# Fitting an antibody to an acyl carrier protein

How does an antibody grip a surface where oily side chains lie among negative charges? This site on a Streptomyces acyl carrier protein mixes leucines and a methionine with aspartates and glutamates, so a binder must cover the former without stranding or repelling the latter.

The target: MVEAADTSSEAVFNQVVDVLVDELGVPRSKITPESHVFRDLGLDSLDLMTAVTLFEGRFGVTILDEDIGHMVVVQDAADVVLSKVRS

The starting antibody Fv: VH: EVQLVESGGGVVQPGRSLRLSCAASGFTLSDYVMHWVRQAPGKGPEWVAVISGKGSLRHSADSVKGRFTISRDNSFNTLYLQMNSLGPEDTAVYYCAREELLKGRRRRSSVLGFWGQGTLVTVSS VL: QSVLTQPPSVSGAPGQRVTISCTGSSSNIEDGNSFHWYQQLPGRAPKLLIFDDDQRPSGVPDRFSGSKSGTSASLAITGLQTEDEAYYYCQSLDNSTDALVFGGGTKVTVL

The two are predicted to dock like this:
């Protein structure tokens, strides 16, 4: 019996947050759906590159150049990932 | 075991182009951020370029911007560096390097845990 | 014009302690940046020696240690051995360009 991975909106958001916390060292207390990935979380463009690579690996998706332009706040990142998982 | 093997170096005249390859084995290349770093004779390393796992994001040093392009073909587990408009200042050993994933980090700055043996590029008239 | 400045050389007798400084330009290096150290033996590629200021990868002896203060870092080698004769490079992030930057290197000579 093979069980499907949890791809609910809430599960994806929580896993995106887990990457930011566990791999990029962002304090969990700083993270809300509205947190700005650069200004509020203190990430730089190399951190974003690392985050995107980790999301692609964790979720088995490809995040395109055009998707990056839409990733301003944490919820945007989760929404991009969710749309890729469900496509 | 993790291996990175660079190739494509050689002697070229100023103004010419060259393409370097980095064959990866022992890991899935697309899972990692990858870098090119060069080292001129007698000097410290100089970072050249970085590319995200699937290739959607790329960034390069100001010294090579517009002339060098990092790319990857994940189906062949291979990283590339296209070098155009070469000058004597580009003479160096070129390394590909794998960025390491650091769990529980609270710090900023990519770390390069595995380096290839390098390939020598000499730009000489 | 290195953003990270290292002394060109240091030396010590076997068994002694040596330290290598890495001074970051405060206009390029932010206080929260990590520092990494690489050892380069003659004719070889650099090898990761210390990461995240003070962490040793598996296989690196505990006589190598790192520390950080503000935008500067230090590598210490205790119990100096002849095989430690190599170049040592620090590395961090230049926040003004989002580029990795390396120091010019320090040659360690064992007397």

All structures and binding effects here come from computation, not experiment. Numbering runs sequentially along each chain, and antibody residues are marked heavy or light. Each candidate is built on the running best and compared with it.

## The heavy loops and the light-chain flank

Problem: What do heavy V50Y and S52D in CDR-H2 do alongside R105G and R106S in CDR-H3?

Solution: They are predicted to impair binding sharply, leaving no reliable pose. Heavy V50 and S52 lie against target M49, while the arginines contribute little contact. Bulk and charge beside the methionine may be the trouble, though no edit is tested alone.

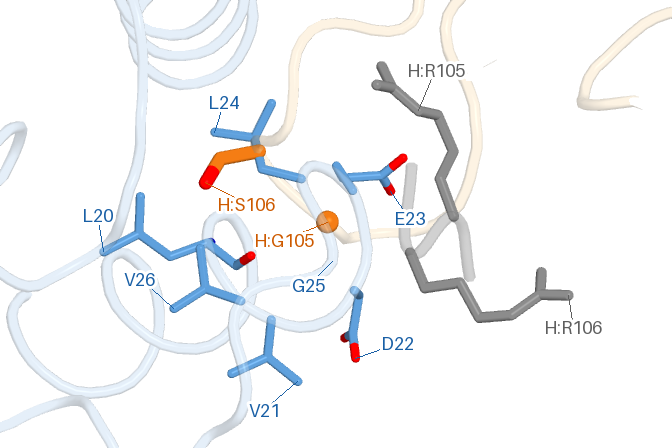
Heavy R105G and R106S overlaid on the earlier pose near target D22 to V26, with old side chains gray, new ones orange and the target blue. In every panel, a dashed line is a polar contact in that particular model; a bond that most other predictions lack is treated as absent in the text.

Problem: How do heavy S56G in CDR-H2 and R108F and S110P in CDR-H3 fare?

Solution: Binding is predicted to suffer badly, and the complex cannot be placed confidently. Heavy S56 hydrogen-bonds to target I63's backbone, while heavy R108 and S110 only graze target G42 and L46. These contacts do not single out a cause.

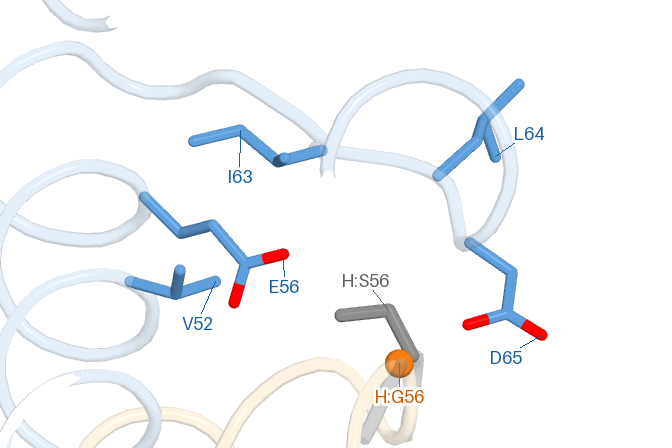
Heavy S56G overlaid on the earlier pose near target I63, L64 and D65.

Problem: What if heavy S56G comes with light G32S in CDR-L1 and D98S in CDR-L3?

Solution: This candidate is predicted to improve binding and becomes the running best. Light S98 keeps the hydrogen bond to target S45 while removing a negative charge beside target D44, plausibly easing repulsion. Heavy G56 gives up its bond to target I63, and light position 32 still makes no lasting contact. The credit belongs to the set.

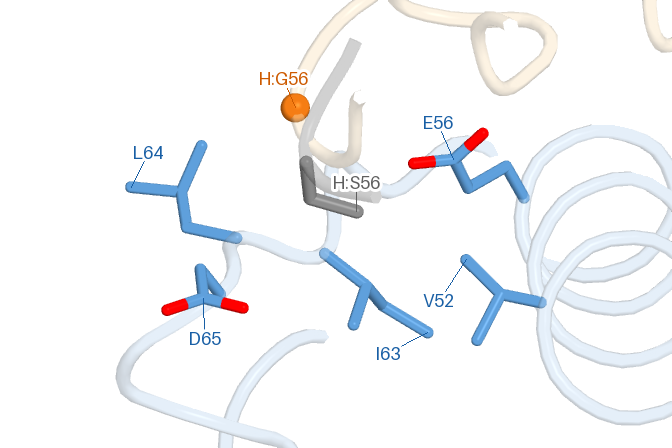
Heavy S56G beside target I63, L64 and D65.

Problem: What follows from heavy Y32R in CDR-H1 with G53H and L57R in CDR-H2?

Solution: Predicted binding is much worse, with no dependable pose. Heavy Y32 brushes target T53, heavy G53 bonds to that threonine through its backbone, and heavy L57 rests on target M49, V52, D65 and I68. Crowding the threonine or putting charge on this mostly oily patch could each be costly.

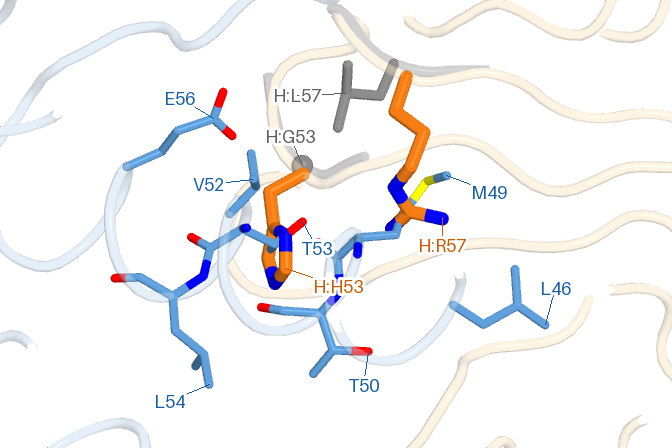
Heavy G53H and L57R overlaid on the earlier pose near target M49, V52 and T53.

Problem: Does light N28S, in CDR-L1, matter on its own?

Solution: It is predicted to impair binding severely. Neither side chain holds a steady target contact. Elsewhere, heavy R105 gains a salt bridge to target D47, heavy R108 meets target D44, and heavy K103 leaves target E23. Those shifts do not explain the loss.

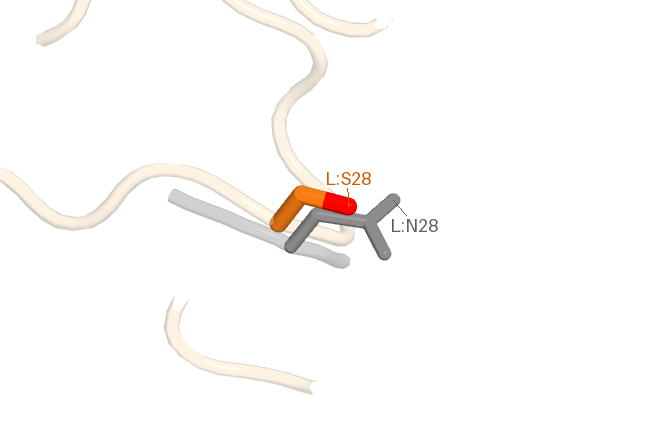
Light N28S, with no target residue close enough to draw.

## The central helix and its neighbors

Problem: What does heavy S52A do in CDR-H2?

Solution: A steep fall in binding is predicted. Alanine still touches target M49, but heavy V33 and L57 lose that methionine. New contacts from heavy V50 to target L46 and heavy R108 to target D47 do not compensate. The serine hydroxyl may help organize the surrounding loop.

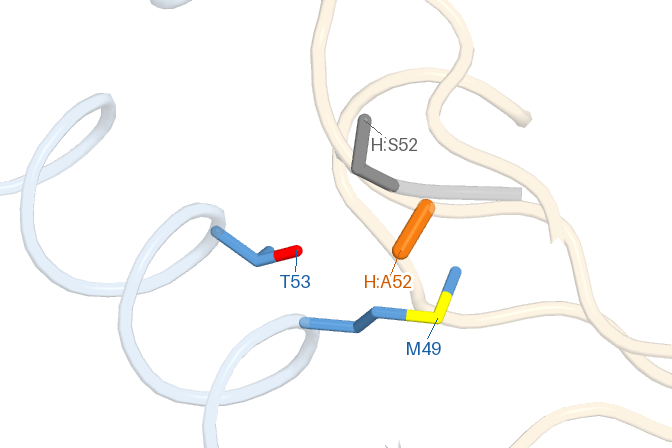
Heavy S52A beside target M49 and T53.

Problem: How does heavy G53E fare with L102G and R108L in CDR-H3?

Solution: The trio is predicted to impair binding greatly, and no convincing pose emerges. Beforehand, heavy G53 bonds to target T53, heavy R108 bonds to target G42's backbone, and heavy L102 skims target E23. Glutamate may fit poorly where glycine approaches so closely.

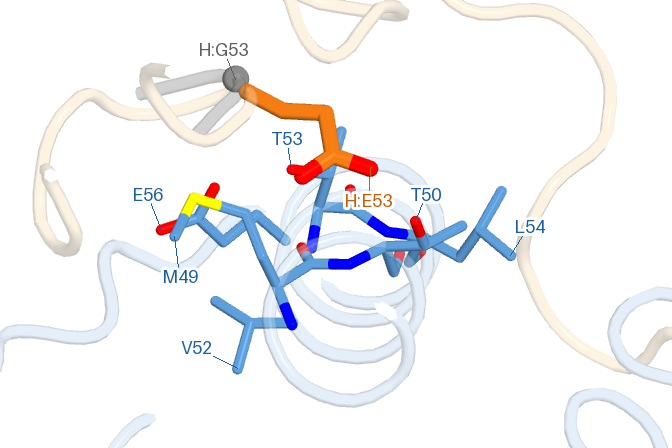
Heavy G53E overlaid on the earlier pose near target T53 and E56.

Problem: And heavy G53K and R108K with light S98G?

Solution: Predicted binding again drops far, without a trustworthy pose. All the replaced residues form hydrogen bonds, to target T53, G42 and S45 respectively. Histidine, glutamate and lysine have now all fared poorly at heavy 53, suggesting a problem of size rather than charge, although each comes with other edits.

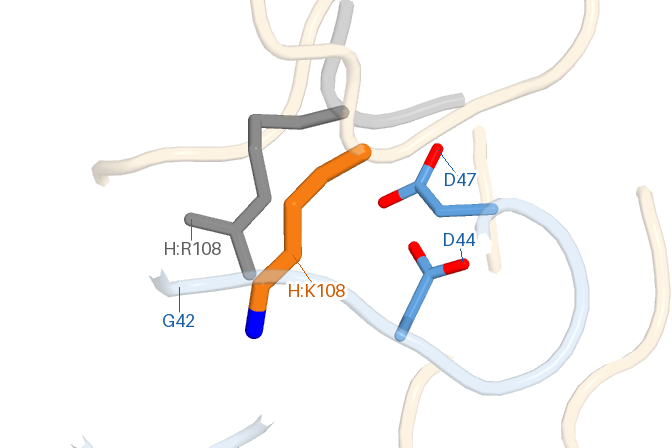
Heavy R108K overlaid on the earlier pose near target G42, D44 and D47.

Problem: What happens with heavy E99L, at the base of CDR-H3?

Solution: This edit is predicted to improve binding and joins the running best. A hydrogen bond to target T50 gives way to packing on target L46, and leucine probably suits this oily spot on an acidic protein better than glutamate.

Nearby, heavy L101 moves from target L54 to T50, heavy R107 reaches target G25, and heavy R108 bonds to target D22's backbone. Heavy K103 loses target E23, and light S98 loses target S45.

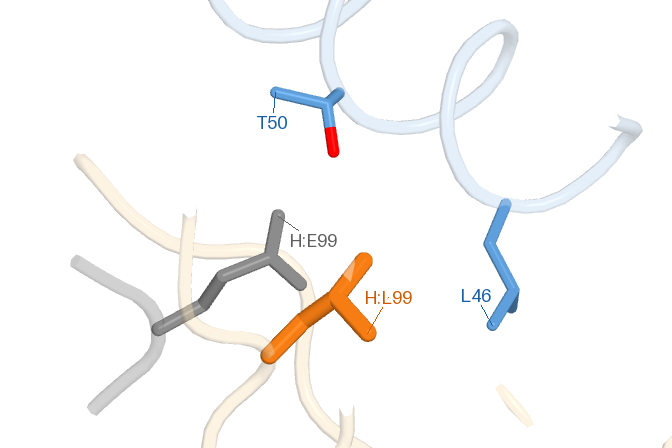
Heavy E99L beside target L46 and T50.

## CDR-H3 and CDR-H2 across the site

Problem: What comes of heavy S52L, L101F, R107S and S110R?

Solution: They are predicted to weaken binding drastically, leaving the pose uncertain. The edits remove heavy R107's salt bridge to target D47 and heavy S110's hydrogen bonds to target D47 and T50. They also add bulk where heavy L101 meets target L24 and heavy S52 skims target M49. Any of these could contribute.

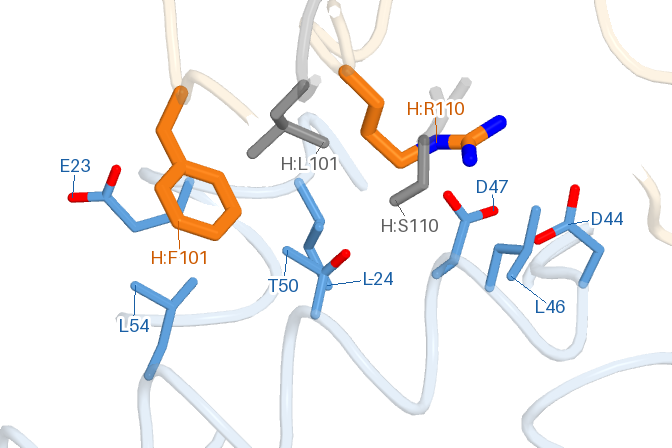
Heavy L101F and S110R overlaid on the earlier pose near target L24, D47 and T50.

Problem: How do heavy E100D, R105K and R108F perform in CDR-H3?

Solution: Predicted binding is essentially unchanged, so the running best stays. Heavy positions 100 and 105 remain without stable contacts. Heavy F108 drops arginine's bonds to the target D22 and E23 backbones, but keeps the main-chain bond to target L24 and lies against L24 and G25, perhaps an even trade.

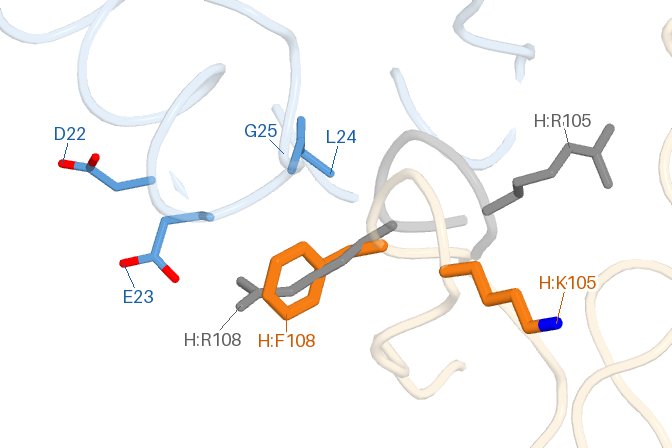
Heavy R105K and R108F near target D22 to G25.

Problem: What if heavy R108F comes with heavy S109I and S110P and light D31A?

Solution: The combination is predicted to improve binding and becomes the running best. Heavy F108 holds target L24 through both backbone and packing. Heavy P110 loses serine's hydrogen bonds but still rests on target L46 and D47, possibly stiffening the loop. Heavy I109 and light A31 have no persistent contacts. R108F and S110P also appear in an earlier, poorly scoring candidate, so context evidently matters.

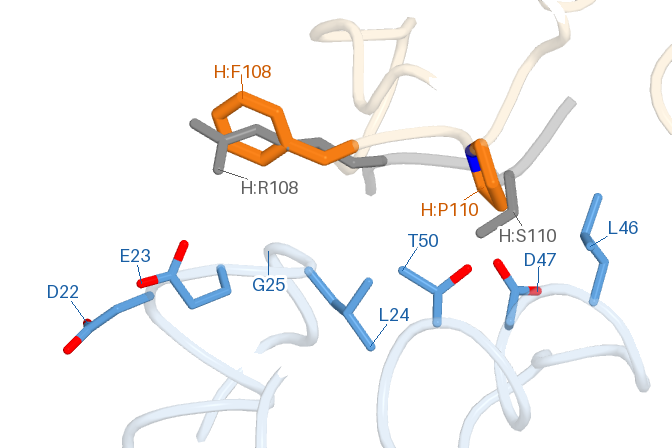
Heavy R108F and S110P near target L24, L46 and D47.

Problem: What about heavy S52L, G56S and L101R with light S98N?

Solution: A large loss of binding is predicted, with no credible pose. In the running best, heavy S52 touches target M49, heavy G56 pairs backbones with target D65, heavy L101 covers target L24 and T50, and light S98 again bonds to target S45. Larger side chains may disrupt these close fits.

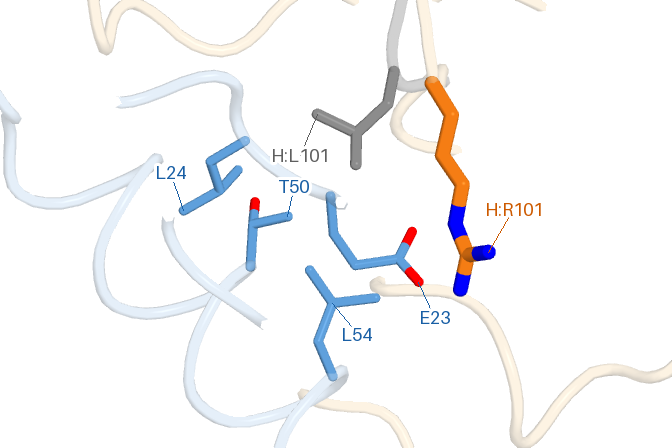
Heavy L101R overlaid on the earlier pose near target L24 and T50.

Problem: How do heavy S52R, G56R, L57F and L99P behave together?

Solution: They are predicted to impair binding heavily, and the pose shifts. Heavy R52 leaves target M49 for salt bridges with target D44 and D47. Heavy R56 and F57 lose steady contact, and heavy P99 abandons target L46, just grazing S45. Heavy V33, G53 and K54 lose their holds on target M49, T53 and E56. The new charge pairs apparently cannot replace all this.

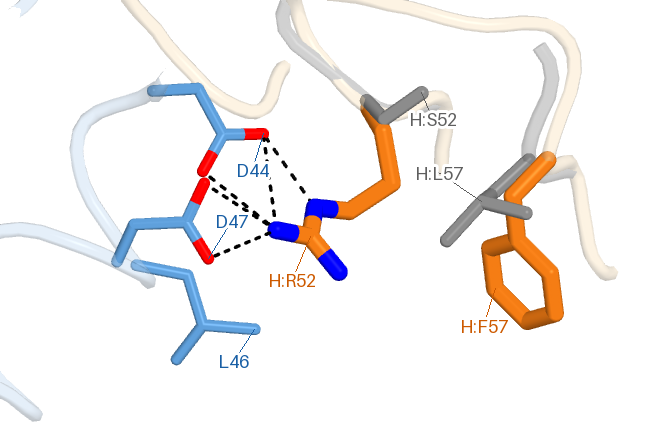
Heavy S52R and L57F near target D44, L46 and D47, with the old binder overlaid on the new pose.

Problem: What does heavy F108R do alone?

Solution: Restoring arginine is predicted to impair binding strongly. It still touches target L24 but exchanges that main-chain bond for a bond to target E23's backbone. Heavy L57 loses target L64, heavy L99 loses target L46, and heavy L101 slips from target L24 to L54. In this version of the loop, phenylalanine seems to support packing well beyond its own.

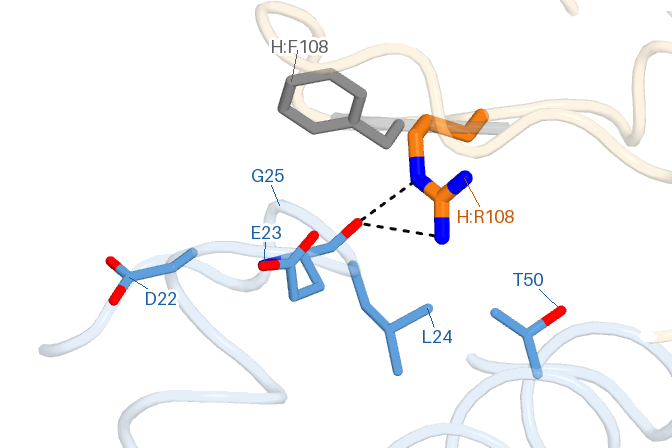
Heavy F108R near target E23, L24 and G25.

## The whole interface

The best design carries heavy S56G, E99L, R108F, S109I and S110P with light D31A, G32S and D98S. It has a confidently modelled interface and is predicted to bind far better than the start.

Its sequence: VH: EVQLVESGGGVVQPGRSLRLSCAASGFTLSDYVMHWVRQAPGKGPEWVAVISGKGGLRHSADSVKGRFTISRDNSFNTLYLQMNSLGPEDTAVYYCARLELLKGRRRFIPVLGFWGQGTLVTVSS VL: QSVLTQPPSVSGAPGQRVTISCTGSSSNIEASNSFHWYQQLPGRAPKLLIFDDDQRPSGVPDRFSGSKSGTSASLAITGLQTEDEAYYYCQSLDNSTSALVFGGGTKVTVL

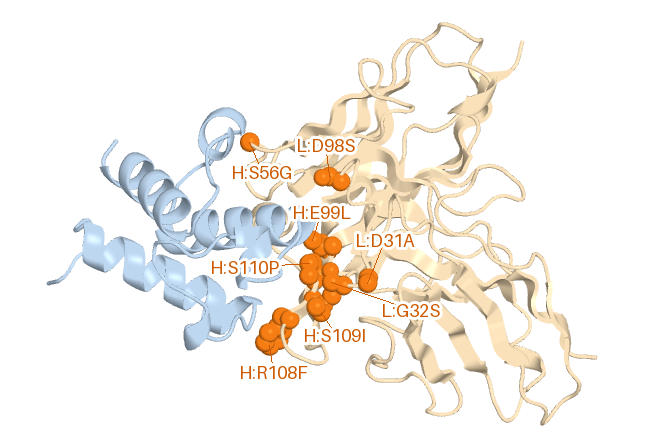
The final complex, with the target pale blue, the binder pale orange and the changed side chains as orange spheres.

The predictions favor nonpolar cover for the target's oily residues: heavy V33, V50 and L57 around target M49, heavy L99 and P110 on target L46, and heavy L101 and F108 on target L24. Single edits best support leucine at heavy 99, phenylalanine at heavy 108 in the final loop, and serine at heavy 52.

They also favor glycines at heavy 53 and 56, whose backbones bond to target T53 and D65, a positive heavy R107 at target D47, and a neutral, polar light S98 at target S45. They argue against acid beside target D44 or L46, extra bulk in CDR-H2, and trading packing for salt bridges. Even a residue away from the target, such as light N28, can be costly to replace.